The site on this bacterial phospholipase D posed a mixed chemical problem. Its helices exposed proline, isoleucine and leucine among charged and polar side chains, so a binder had to cover greasy surface without stranding the groups around it. The binder was a nanobody, and both chains are numbered sequentially, with no antibody numbering scheme. Every structure and binding effect here came from computation, not measurement.

Target: MLKAICTARHSVHLSAYSFTSPAIVQALIDAHRRSVDVAVVADRKSNLVEDRSGKGRIALDLLSGAGVGVRTIDVYPIHHDKFMVIDGESVETGSFNFTTSAARYNSENAVVMWHVPMVAQAYQQHWQSRFNQGRPWSGQASN

Starting nanobody, the first parent sequence: EVQLVESGGGLVQAGGSLRLSCVASGIDVEKSILAWYRQPPGNERDWVATILQEVTTYADSVKGRFTVSRDNAKNTLYLQMNSLEPEDTATYYCWDFNNDIWGQGTLVTVSS

Backbone model:
């Protein structure tokens, strides 16, 4: 996960269900500061409604505040995507939510497909469709 | 081992100011996502402010009155609280988002 983001030179397009990992947030902001096109679409309900810890909201707020393109999507019962497209040519996907629990405690798997443009283009099209249906997230809502 | 120690709480009159400190060990505040939360008496913990490097975010109820900052040389997070109101009375906690570690809290009481 982190290695893929660190290698990005042009774009990181991320589609998430639960999104609370501080390491992923920091890596995405660092990529943005390198002038990489960073954009995220995340499930609205899981991160802003069901997450009682507030970590999902904080994560999205930090990304938006740093200038990363952030949207939330609520047009599906669950937006259960867990992938990223790197530079339009590489993909990481798997069972992982972008959370500390997924990385440390859960039984999870992931695959990284490096430099596979045909696969990456299919994932990019899916990502773009979901991002286009998302609502921009531009700041902290009232508690 | 990560530890966070808050200080600077106390009793203050409405309209007054306080500066809270959170001294960290076991982490580097420069590279960490850090937040302030508060727990009013008899209520749940509410988010107040977050900082990562140059990015700061605030709850609507404290915007324009509270400022989060850090001193990297002292490995310390600050919360400057101005124009305090009785509704700001709470135990204030420093939180390390990266490791999910809380401090012990410091009590702020704002009298009318």
């Amino acid at each position: 996960m982190l290695k893929a983001i660190c290698t990005a030179r042009h774009s990181v397009h991320l589609s998430a269900y639960s999104f609370t990992s501080p390491a992923i947030v920091q890596a995405l902001i660092d990529a943005h500061r390198r002038s990489v096109d960073v954009a995220v679409v995340a499930d609205r309900k899981s991160n802003l409604v069901e997450d009682r810890s507030g970590k999902g909201r904080i994560a999205l707020d930090l990304l938006s505040g740093a200038g990363v393109g952030v949207r939330t999507i609520d047009v599906y019962p669950i937006h259960h995507d867990k992938f990223m497209v790197i530079d339009g040519e590489s993909v990481e996907t798997g069972s992982f939510n972008f959370t500390t629990s997924a990385a440390r405690y859960n039984s999870e798997n992931a695959v990284v497909m490096w430099h596979v443009p045909m696969v990456a283009q299919a994932y990019q099209q899916h990502w773009q469709s979901r991002f286009n249906q998302g609502r921009p997230w531009s700041g902290q809502a009232s508690n | 081992e990560v530890q966070l120690v808050e200080s600077g709480g106390g009793l203050v009159q409405a309209g007054g100011s306080l500066r809270l400190s959170c001294v960290a060990s076991g982490i580097d505040v420069e590279k960490s996502i850090l937040a302030w939360y508060r727990q009013p008496p008899g209520n749940e913990r509410d988010w107040v402010a977050t900082i990562l490097q140059e990015v700061t975010t605030y709850a609507d109820s404290v915007k324009g009155r509270f400022t989060v900052s850090r001193d990297n040389a002292k490995n310390t997070l600050y919360l400057q609280m101005n124009s305090l109101e009785p509704e700001d009375t709470a135990t204030y906690y420093c939180w390390d988002f990266n490791n999910d570690i809380w401090g012990q809290g410091t009590l702020v009481t704002v009298s009318s």

## Step 1: Q53→Y

Replacing CDR2's Q53 with tyrosine was predicted to stabilize the complex. Glutamine had hydrogen-bonded to target R33, whereas tyrosine packed against target I29, D30 and R33 and hydrogen-bonded to D30. A ring with a polar tip probably suited this partly greasy, partly charged patch. Y53 joined the parent sequence.

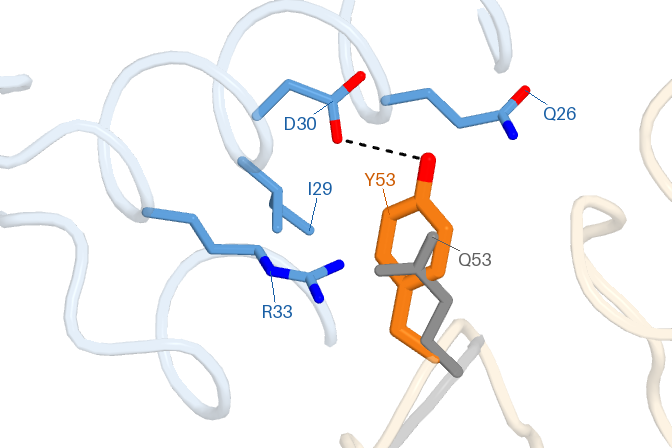
Q53→Y beside target Q26, I29, D30 and R33, with the old side chain gray, the new one orange and target residues blue. Dashes in these pictures mark polar contacts in a single prediction; only those that persist from model to model count as bonds in the text.

## Step 2: V55→F

With V55→F in CDR2, computed binding went down. Valine had rested on target G65 and A66; phenylalanine reached target I29 but left G65. The ring may have been too bulky to lie close against the helix. Valine stayed.

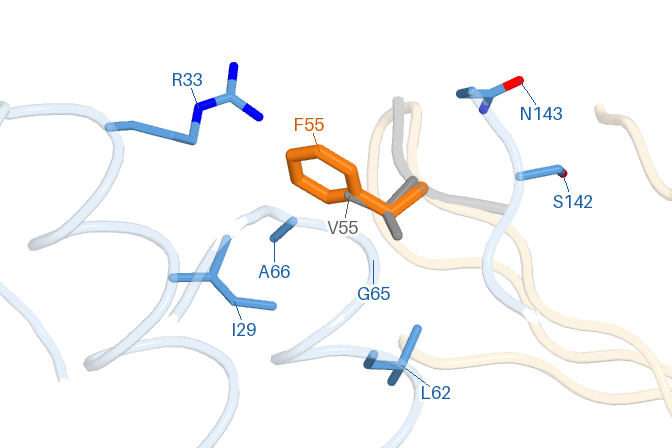
V55→F near target I29, L62, G65 and A66.

## Step 3: W95→M

The CDR3 replacement W95→M left computed binding about level. Tryptophan had leaned on target K55, which methionine only grazed, and binder F97 also lost touch with that lysine. This packing apparently mattered little. The parent sequence kept W95.

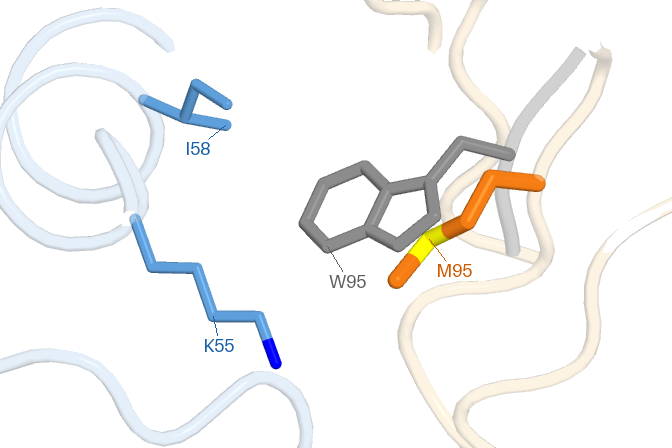
W95→M near target K55 and I58.

## Step 4: Y53→L and E54→D

Together, Y53→L and E54→D in CDR2 were expected to reduce affinity sharply. Aspartate preserved glutamate's salt bridge to target R33, but leucine gave up tyrosine's contacts with target I29 and D30 and merely brushed Q26 and R33. Binder K31 and I33 also lost target Q26. Losing the ring was the likelier cause, though neither change was tested alone. Both were dropped.

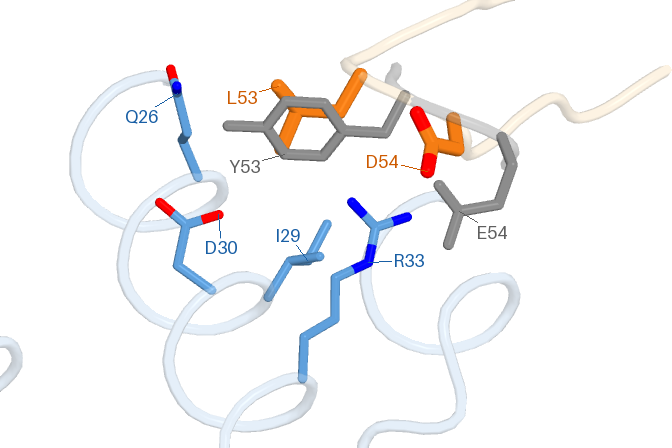
Y53→L and E54→D with target Q26, I29, D30 and R33.

## Step 5: F97→M

Computed binding went up with F97→M in CDR3, and the replacement was kept. Both side chains touched target P22, K55 and I58, so the contacts did not explain the gain. A flexible chain may have fitted this surface more comfortably than a rigid ring.

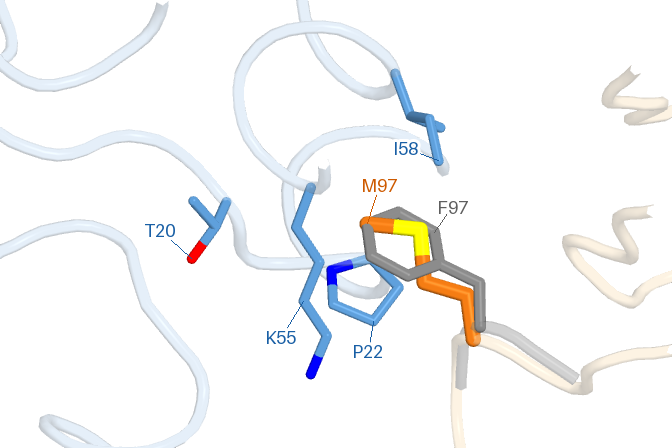
F97→M among target T20, P22, K55 and I58.

## Step 6: W95→Y and M97→L

The CDR3 pair W95→Y and M97→L was expected to enhance affinity. Tyrosine retained the packing against target K55 and added a hydrogen bond to it, while leucine covered target P22 and I58 but left K55. Elsewhere, binder Y53 gained a hydrogen bond to target Q26, and binder D100 lost its salt bridge to K55. The credit could not be divided, and both replacements were carried forward.

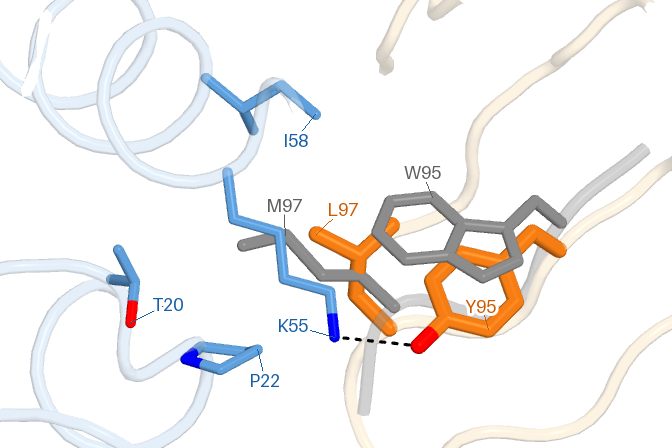
W95→Y and M97→L with target P22, K55 and I58.

## Step 7: T57→R

T57→R, in CDR2, was predicted to be harmful. Threonine had packed against target D61 and L62. Arginine touched target D61 and A141 but formed no salt bridge, and binder L52 slipped off target Q26. The long side chain probably disturbed the local fit without profiting from its charge, and it was discarded.

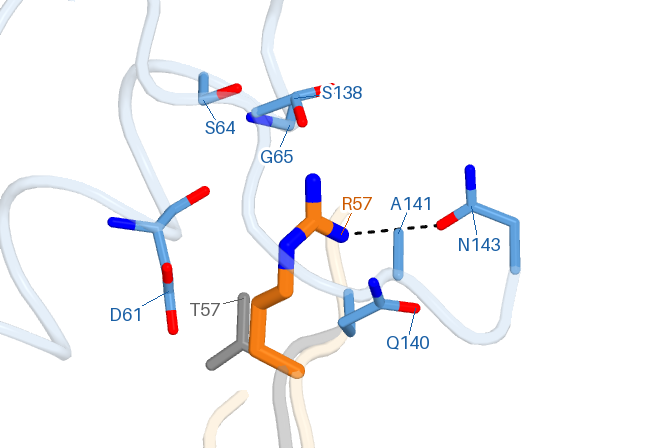
T57→R near target D61, Q140 and A141.

## Step 8: N98→F

Putting phenylalanine in place of CDR3's N98 was predicted to destabilize the complex. The ring found target A23, but both asparagine's hydrogen bond to target Q26 and that of binder Y53 disappeared. A little greasy contact seemed poor compensation for leaving the glutamine short of polar partners. N98 remained.

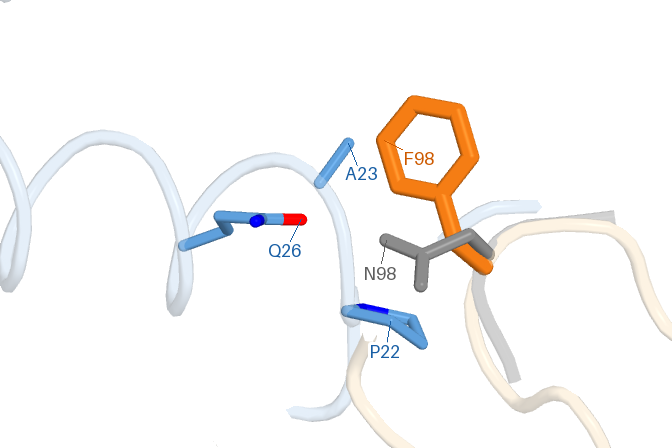
N98→F beside target P22, A23 and Q26.

## Step 9: L97→I

After L97→I, computed binding went down. Leucine had spanned target P22 and I58, whereas isoleucine reached only P22, and binder Y95 stopped packing against target K55. The two side chains are isomers, so branching nearer the backbone was the likely drawback. Leucine was retained.

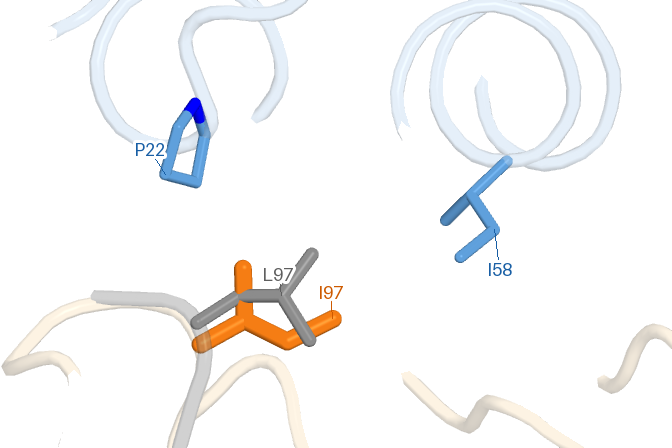
L97→I with target P22 and I58.

## Step 10: L52→R and Y95→D

Combining L52→R in CDR2 with Y95→D in CDR3 was predicted to be very harmful, and both were rejected. Leucine had lain against target Q26 and tyrosine against target K55, but the variant could not be placed reliably, so its contacts were unknown. Arginine may have been ill-suited to the greasy surface nearby, although aspartate could also have contributed.

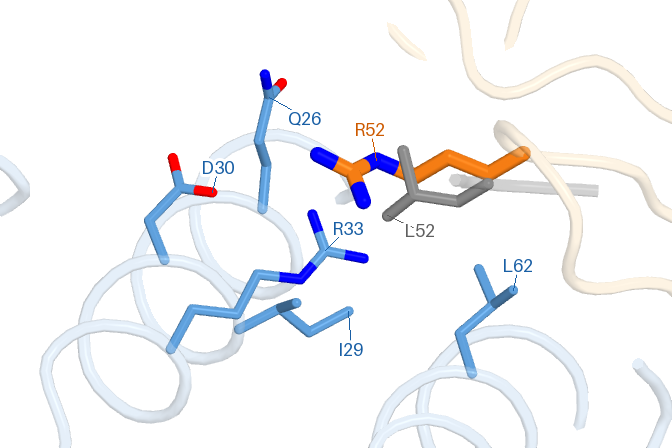
L52→R with target Q26, I29, R33 and L62.

## Step 11: L52→A

On its own, L52→A was expected to reduce affinity greatly. Alanine touched target L62 but lost leucine's contact with target Q26, and binder T57 came away from L62. Leucine's bulk probably filled space that a methyl group could not, which also cast suspicion on position 52 in the previous step. L52 stayed.

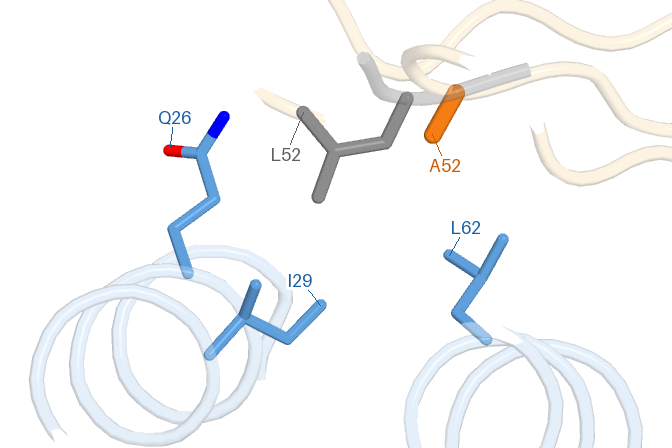
L52→A near target Q26, I29 and L62.

## Step 12: V55→I and Y58→G

Two CDR2 replacements, V55→I and Y58→G, were predicted to be helpful and entered the parent sequence. Isoleucine covered target L62, G65 and A66, as valine had. Glycine lost tyrosine's backbone hydrogen bond to target Q140 and scarcely met the target. Meanwhile, binder L52 gained target L62, and binder T57 traded that contact for a hydrogen bond to target D61. Fuller packing or a freer backbone could have been responsible.

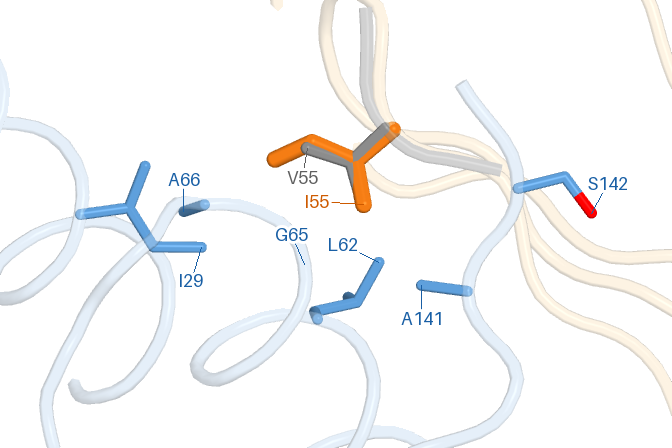
V55→I with target L62, G65 and A66.

## Step 13: T56→R

T56→R in CDR2 was predicted to be harmless, though no improvement, and was not adopted. A backbone-to-backbone hydrogen bond with target S142 vanished, and arginine only skimmed target A141. Binder T57 also swapped its hydrogen bond to target D61 for packing on L62. The tie to the target loop seemed dispensable.

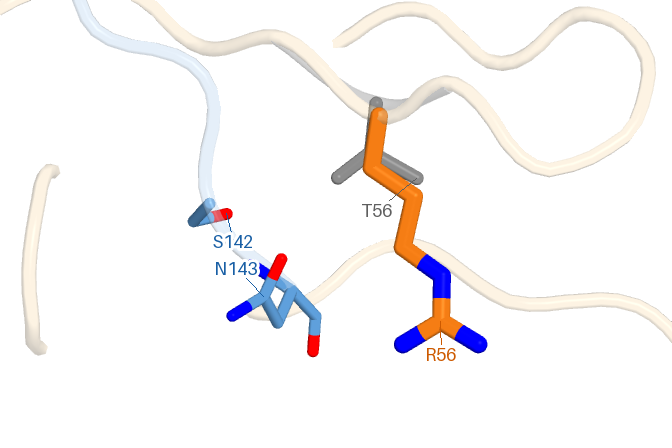
T56→R beside target S142 and N143.

## Step 14: Y95→A

Computed binding hardly moved with Y95→A. Tyrosine's hydrogen bond and packing with target K55 were lost, and alanine made no lasting contact. As in step 3, the lysine appeared to offer little, perhaps because water served it equally well. This hinted that tyrosine had not driven the gain in step 6. The parent sequence was unchanged.

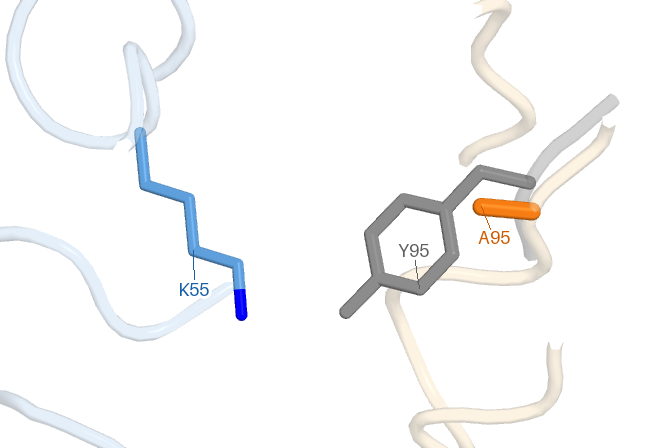
Y95→A next to target K55.

## Step 15: T50→V and L97→M

Pairing T50→V in CDR2 with L97→M was expected to leave affinity much the same. Valine matched threonine's shape and its packing on target I58 and L62. Methionine kept target P22 and I58 and added K55, while binder Y95 and L52 lost packing on target K55 and L62, respectively. The swaps may have been neutral or offsetting, and neither was kept.

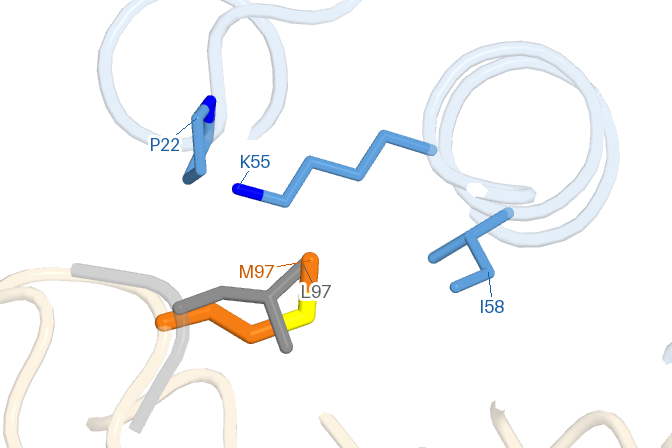
L97→M with target P22, K55 and I58.

## Step 16: S32→H and T56→I

S32→H in CDR1 and T56→I in CDR2 made no clear difference to computed binding and were set aside. Serine's faint contact with target Q26 and threonine's backbone bond to target S142 disappeared, and neither new residue engaged the target steadily. Both positions seemed peripheral.

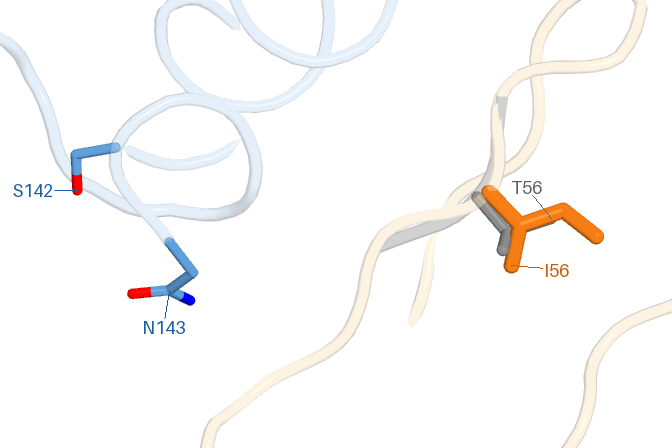
T56→I near target S142 and N143.

## What the predictions favored

The best design came from step 12 and carried Q53→Y, V55→I, Y58→G, W95→Y and F97→L. Its predicted binding was far better than that of the start, and its interface was modelled with confidence.

Final nanobody: EVQLVESGGGLVQAGGSLRLSCVASGIDVEKSILAWYRQPPGNERDWVATILYEITTGADSVKGRFTVSRDNAKNTLYLQMNSLEPEDTATYYCYDLNNDIWGQGTLVTVSS

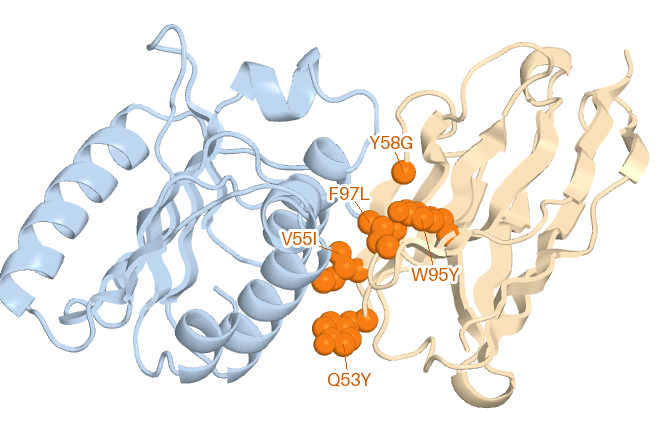
The whole final complex, with the target pale blue, the binder pale orange and side chains that differ from the start as orange spheres.

The predictions favored well-fitted aliphatic side chains over the target's greasy helical surface: leucine at binder position 52 against target Q26 and L62, isoleucine or valine at 55 over G65 and A66, and leucine or methionine at 97 across P22 and I58. Binder I33, W47 and T50 completed this cover. At the polar rim, they favored binder Y53 reaching target Q26 and D30, N98 bonding to Q26 and a compact T57 beside D61, with binder E54 paired to target R33. Binder positions 56 and 95, and probably 32, were tolerant.

They argued against shrinking binder L52, placing phenylalanine at 55 or 98, arginine at 57 or isoleucine at 97, and probably against giving up Y53 or putting a charge at 52.